Researcher: The target is the putative mitochondrial pentatricopeptide repeat-containing protein At1g12700 from Quercus, possibly just one domain: MTLFLEMEDKRLDCDIVIYNILIDGFCNIGELTTAREIFSGLPTKRLQPNVQTYNIMIEGFCKNGLVDEASELLEKMDSNGCSPNERTYNTIIQGLLQHSETSKATKYLKIMVDKCFSTNATTATMFIDLLLSNQVDENIRELLPKFG

The starting design is a 71-residue minibinder: SKMLKFLKKFVKKNIDDKDEKKVLNKVIKALEKGKISEKEAIDKVIFVMILGPGFSNEEIKLFEKEVKKVQ

A model of the two together, with the target as the first chain:
């Protein structure tokens, strides 16, 4: 925060990459109120959030247990000019699974498959662990016939 | 079992990614311990192949063909 305030005070130009770094930093220390304020203030600085900005906020919400807010933000990305990408879906799925929201995670997995996106190893491991522990979501079975 | 031996050989020979091997070996170990059926193990291997970036639809169909020969 102090270095950031010095940059603004000296009227240095800040681009979206710098704000993404700041937002990520505040999310990682659990200061979501500050991260939200920075995110919401981007339009007043004539900056548009990019996909990385959304992914940082979604991950920050998930790490702090606010998975419903992460889902709401993802659902608004298209109307705000940003299409969720492969990383976006891997991030939200991991957050949902970590907070026992298996049905919502499976919903996003189906969307990933429809978009020809791939899970990363972490996401795949989480789903296999659930399947092996008999916490099977019936929606996962619907994905298997597509290859029969 | 013939199926267990086939799956172990398939993963060792055809899967290069270390993390994908770890996921598939969890499935194989569960089959070996009798925690899941052969059908469940096959379905879970196919699930990993679909979700990962490493396998084409043709390769998945070939895997299914080879599994049927063991069954």
């Amino acid at each position: 925060m102090t270095l950031f305030l010095e940059m603004e005070d000296k009227r240095l130009d800040c681009d979206i990459v710098i704000y993404n770094i700041l937002i990520d930093g505040f999310c990682n220390i659990g200061e979501l109120t500050t991260a939200r304020e920075i995110f919401s203030g981007l339009p007043t600085k004539r900056l548009q959030p990019n996909v990385q900005t959304y992914n940082i906020m979604i991950e920050g919400f998930c790490k702090n247990g606010l998975v419903d807010e992460a889902s709401e933000l993802l659902e608004k990305m298209d109307s705000n000019g940003c299409s969720p990408n492969e990383r976006t879906y891997n991030t939200i799925i991991q957050g949902l699974l970590q907070h026992s929201e298996t049905s919502k995670a499976t919903k996003y997995l189906k969307i990933m498959v429809d978009k020809c996106f791939s899970t990363n190893a972490t996401t795949a491991t989480m789903f296999i662990d659930l399947l092996l522990s008999n916490q099977v979501d019936e929606n996962i079975r619907e994905l298997l016939p597509k290859f029969g | 079992s013939k199926m267990l031996k086939f799956l172990k050989k398939f993963v060792k020979k055809n899967i290069d990614d270390k993390d994908e091997k770890k996921v598939l070996n969890k499935v194989i170990k569960a089959l070996e311990k009798g925690k899941i059926s052969e059908k469940e193990a096959i379905d879970k291997v196919i699930f990993v192949m679909i979700l990962g970036p490493g396998f084409s639809n043709e390769e998945i169909k070939l895997f299914e063909k080879e599994v049927k020969k063991v069954q």

How does it sit?

Modeller: It has no reliable placement on the target. All structures and outcomes here are computed, and none has been checked by experiment.

Researcher: Take binder substitutions L51F+E64L, in helices 3 and 4, with no known contacts yet. Would they hurt predicted binding?

Modeller: Yes, they're predicted to hurt. This mutant is also unplaced, so contacts can't say why.

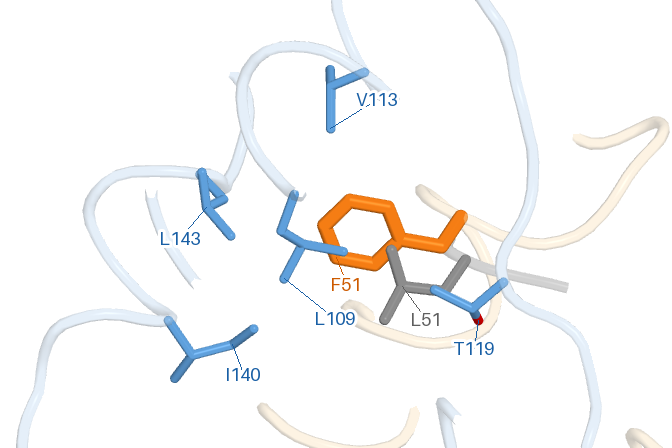
L51F near target L109, V113 and T119, with the old side chain gray, the new one orange and target residues blue. Here and below, any dashes link polar atoms that lie close in one sampled model; the text goes by what most predictions agree on, which may be fewer bonds.

Researcher: Does modelled binding get worse or better with N57P+E64D, changing a loop and helix 4, neither with established contacts?

Modeller: Most likely neither. Stiffening the loop and shortening the acid leaves the placement uncertain.

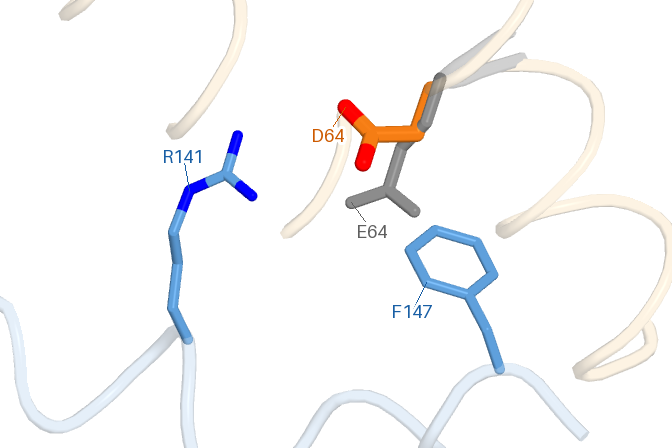
E64D with target R141 and F147, the old binder overlaid on the new pose.

Researcher: Loop residue I36 and L51 also lack defined partners. Does I36A+L51T improve on the parent, our best design so far?

Modeller: No, predicted binding declines. Both substitutions remove hydrophobic bulk, but there is no dependable interface to interpret.

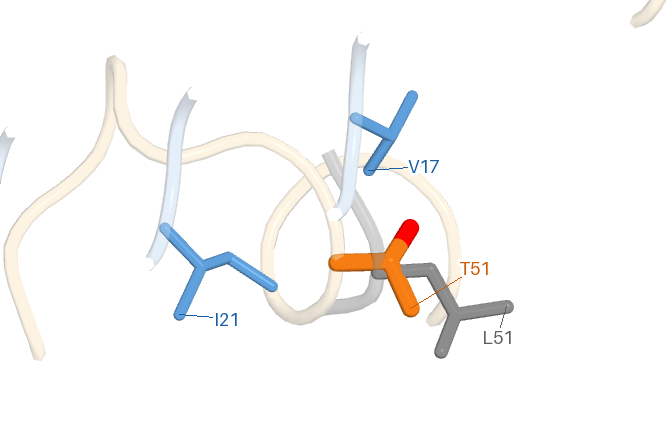
L51T with target V17 and I21, the old binder overlaid on the new pose.

Researcher: If the binder carried A30R+K44R, at unplaced positions in helices 2 and 3, would predicted binding strengthen?

Modeller: No, it's expected to weaken. The arginines bring no settled pose, and the starting design remains the parent.

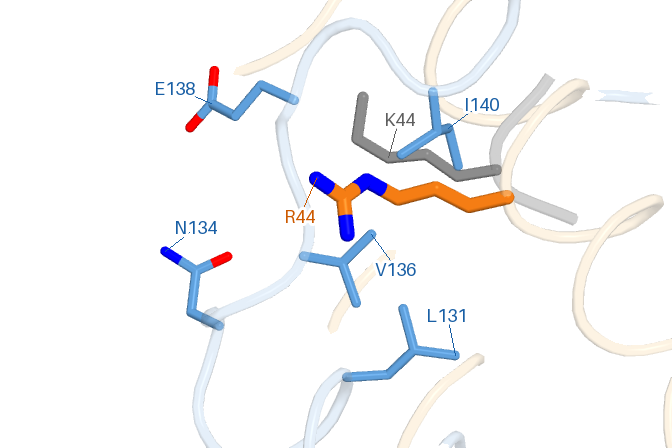
K44R with target L131, N134 and E138, the old binder overlaid on the new pose.

Researcher: Would G52F+F55N, in helix 3 and the following loop, hurt in the model? Neither has known partners.

Modeller: No, it should help, and this becomes the parent. A defined pose appears, with F52 against target A121 and A124, while N55 makes no consistent contact. Small alanines plausibly leave room for a ring, though either substitution could be responsible.

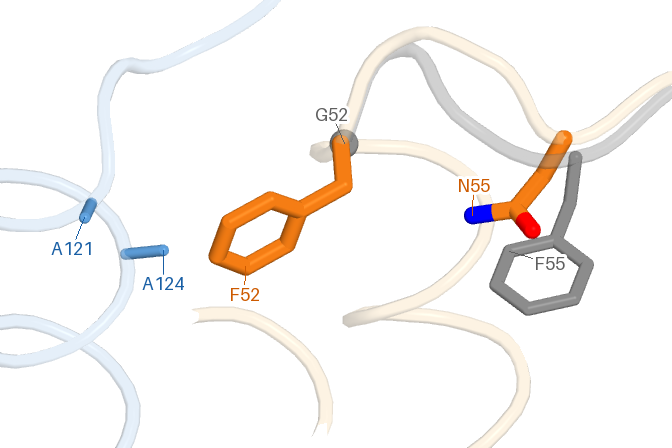
G52F+F55N with target A121 and A124.

Researcher: V23, in helix 2, touches target I128. F47, in helix 3, lies against target L109, F127, L131, I140, L143 and L144. Is V23L+F47Y predicted to be worse or better?

Modeller: Worse, most likely, and the pose becomes uncertain. A hydroxyl may suit that greasy pocket poorly, or leucine may crowd I128.

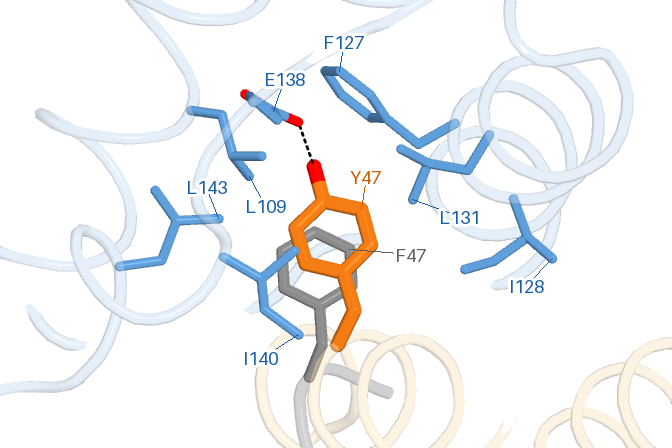
F47Y with target L109, F127, L131 and L143.

Researcher: K44, in helix 3, rests on target L131 and L132. Does K44M improve on the parent?

Modeller: Yes, predicted binding improves, so M44 is kept. It touches the same leucines, probably offering similar reach without putting a charge beside them.

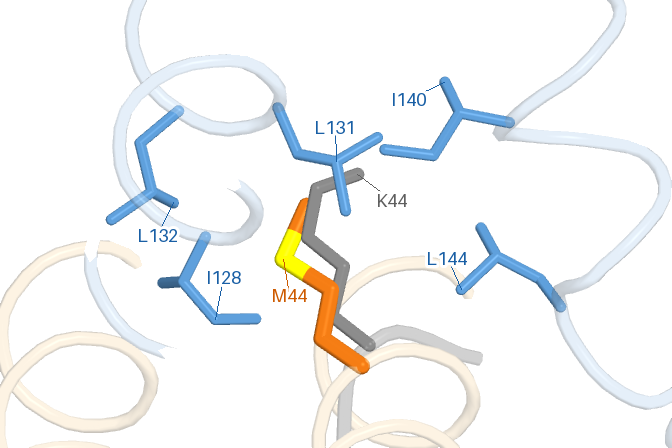
K44M with target I128, L131 and L132.

Researcher: In helix 3, E40 forms a salt bridge with target R141, and I42 touches target F147. Would E40Y+I42V strengthen modelled binding?

Modeller: No, it should stay about the same, so the parent stands. Y40 hydrogen-bonds to the target's L131 backbone and meets L144, perhaps offsetting the lost bridge. V42 still reaches F147.

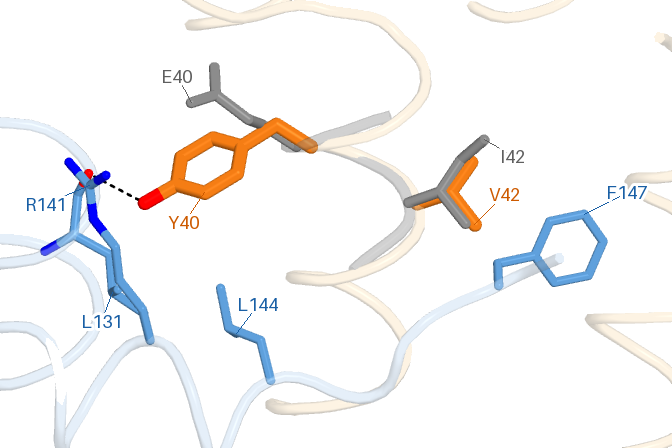
E40Y+I42V with target L131, R141, L144 and F147.

Researcher: Would E40M+F47Y, replacing that bridging glutamate and the pocket phenylalanine, hurt the prediction?

Modeller: Yes, it's expected to hurt. M40 only grazes target E138, and Y47 keeps just F127 and L144. Both mutants containing Y47 fare worse, suggesting the pocket dislikes a hydroxyl, though neither isolates it.

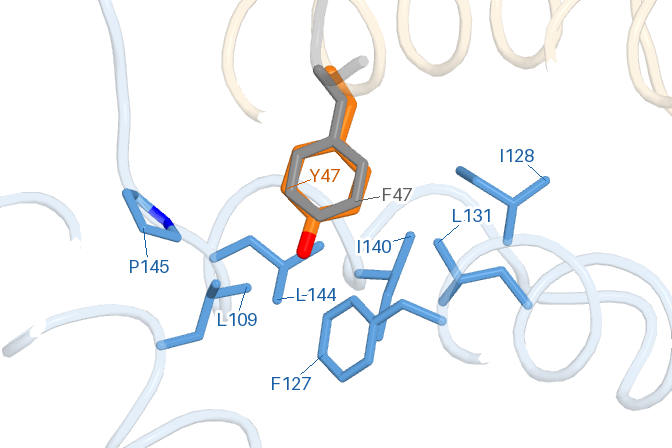
F47Y with target L109, F127, L131 and L144.

Researcher: D43, in helix 3, lies against target L144. Is predicted binding worse or better with D43F?

Modeller: Worse, most likely. F43 adds target L131 and R141 to that contact, so contacts alone don't explain it. Perhaps a ring is too bulky here.

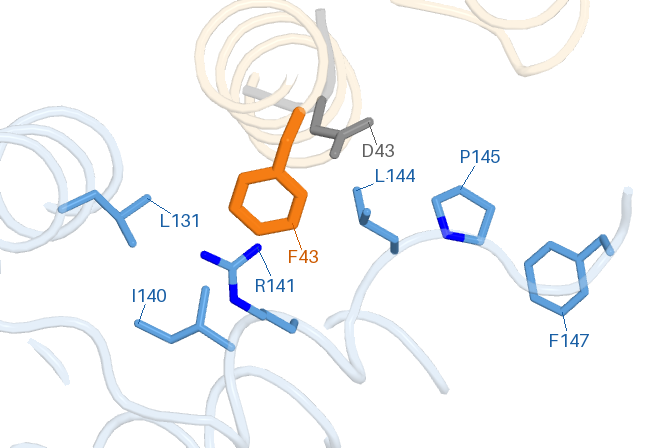
D43F with target L131, R141 and L144.

Researcher: K68, in helix 4, only brushes target F147. Does K68V improve on the parent?

Modeller: No, predicted binding is on a par, so K68 stays. V68 settles against F147 and binder D43 hydrogen-bonds to that residue's backbone, but F47 loses target L143. These changes may cancel.

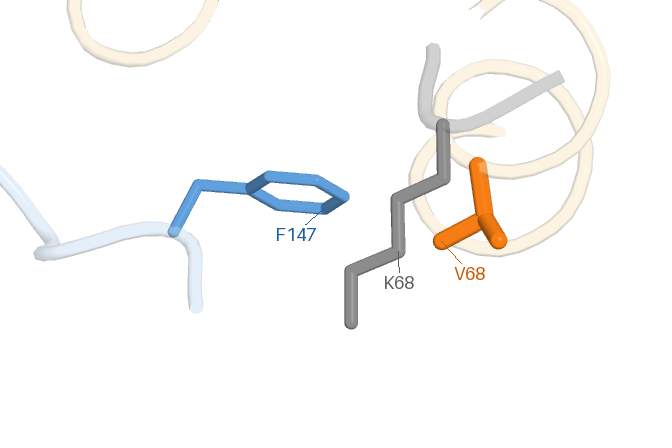
K68V with target F147.

Researcher: V48, in helix 3, sits on target I128. Would V48M strengthen modelled binding?

Modeller: No, it should weaken instead. M48 reaches target A124 as well, but binder L51 loses that alanine, suggesting the longer side chain displaces its neighbour.

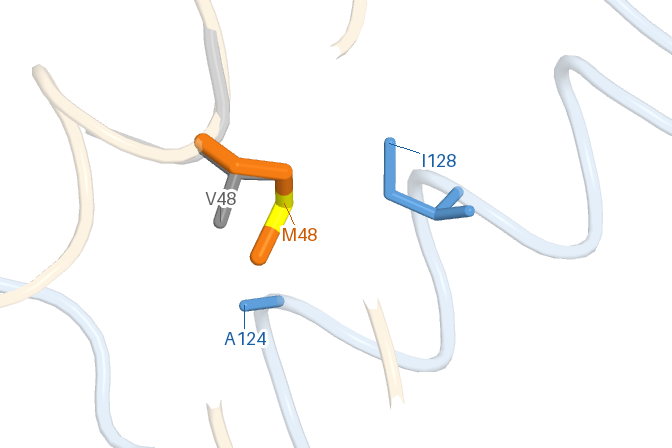
V48M with target A124 and I128.

Researcher: D19, in helix 2, touches target A121, and E64 touches target F147. Would D19V+E64Q hurt in the model?

Modeller: Yes, it's predicted to hurt badly. V19 retains A121, but Q64 merely skims target F147 and G148, and F47 loses target L143. Looser packing or the removal of two negative charges could be responsible.

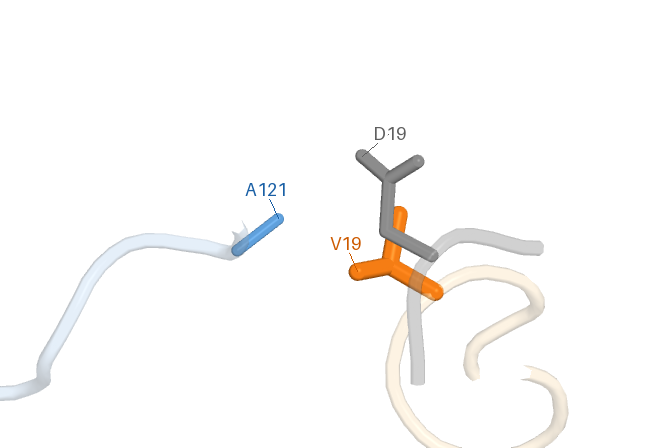
D19V with target A121.

Researcher: Is V23H+I42M expected to be worse or better? The parent's residues there contact target I128 and F147, respectively.

Modeller: Much worse, most likely, with no reliable pose. Both mutants that enlarge V23 lose their placement, hinting at tight space, although each carries a second substitution.

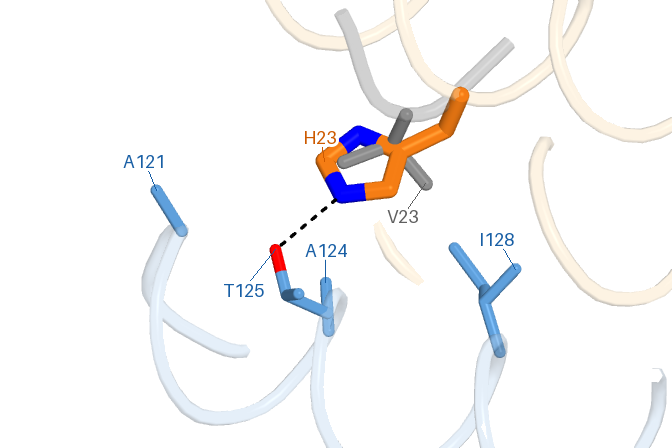
V23H with target A121, A124, T125 and I128.

Researcher: F52 covers target A121 and A124, while E64 meets target F147. Does F52Y+E64Y improve on the parent?

Modeller: No, predicted binding declines sharply and the pose is again uncertain. The alanine side chains offer a hydroxyl no partner, but bulk at position 64 could equally be the cause.

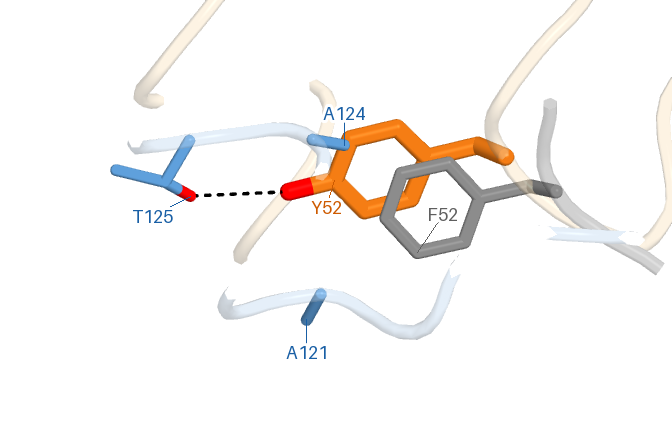
F52Y with target A121, A124 and T125.

Researcher: M44 rests on target L131 and L132, and P53, in helix 3, on target S118. Would M44I+P53K strengthen modelled binding?

Modeller: Yes, it should, and this is the new parent. I44 shifts to target L144, and K53 hardly reaches S118. Binder D43 gains a hydrogen bond to the target's F147 backbone and I50 meets target V113, while V27 loses target I128 and F47 loses L109. Removing proline may relax the helix, but neither substitution is tested alone.

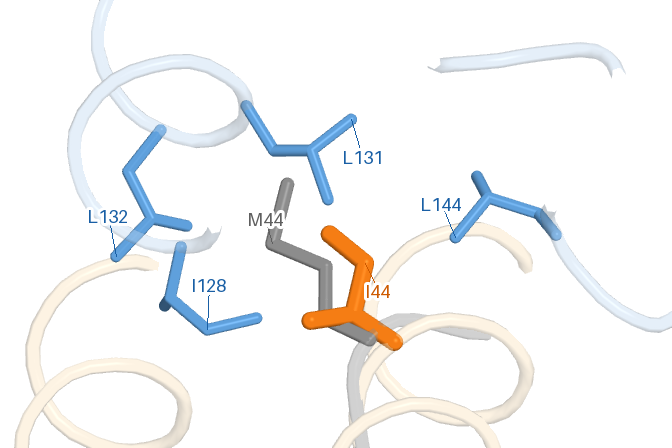
M44I with target I128, L131, L132 and L144.

Researcher: K39, in helix 3, grazes target F147, and I44 touches target L144. Would K39R+I44M hurt predicted binding?

Modeller: No, it should help greatly, so both are kept. R39 hydrogen-bonds to the F147 backbone, and M44 returns to target L131 and L132. In helix 2, V23 gains target A124 and K26 gains I128 and D129, though F47 leaves I128. Arginine's hydrogen bonding and methionine's reach may together seat the binder better.

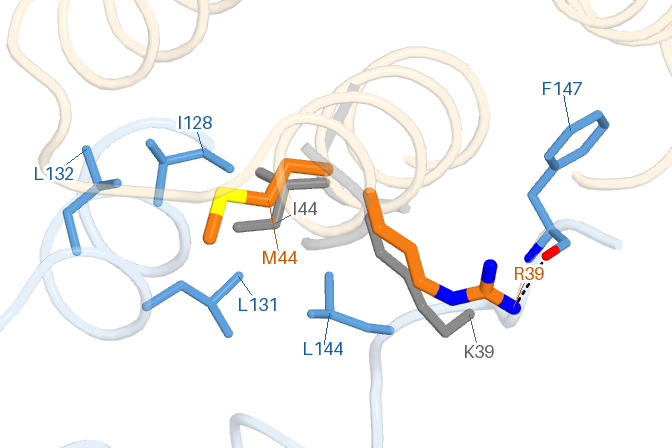
K39R+I44M with target L131, L132, L144 and F147.

Researcher: Which design is best overall?

Modeller: That last mutant, with a confident interface and far better predicted binding than the start. It carries K39R+K44M+G52F+P53K+F55N: SKMLKFLKKFVKKNIDDKDEKKVLNKVIKALEKGKISEREAIDMVIFVMILFKGNSNEEIKLFEKEVKKVQ

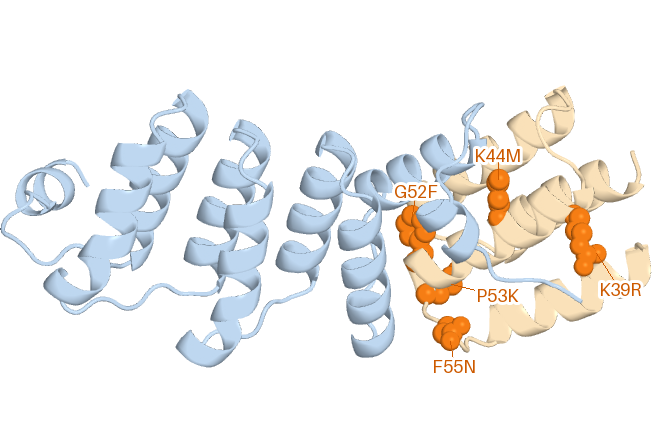
The final complex, with the target pale blue, the binder pale orange and side chains differing from the start as orange spheres.

Researcher: What does this target want from a binder?

Modeller: The predictions favor hydrophobic coverage of its helices, led by binder helix 3. F47 fills the pocket lined by target L109, F127, L131, L143, L144 and P145. Uncharged, flexible M44 covers target L131 and L132, F52 lies over A121 and A124, and L51 packs nearby while hydrogen-bonding to T119. Compact valines at binder positions 23, 27 and 48 meet target I128.

They also favor polar anchors at the edges. Binder K26 forms a salt bridge with target D129, while R39 and D43 hydrogen-bond to the backbone of target F147. Binder I42, I46, E64, V67 and K68 pack around that phenylalanine.

The predictions disfavor lysine at binder position 44, phenylalanine at 43 and methionine at 48. Less certainly, because the substitutions come in pairs, they argue against tyrosine at 47 or 52, larger residues at 23, and removing the acids at 19 and 64 together.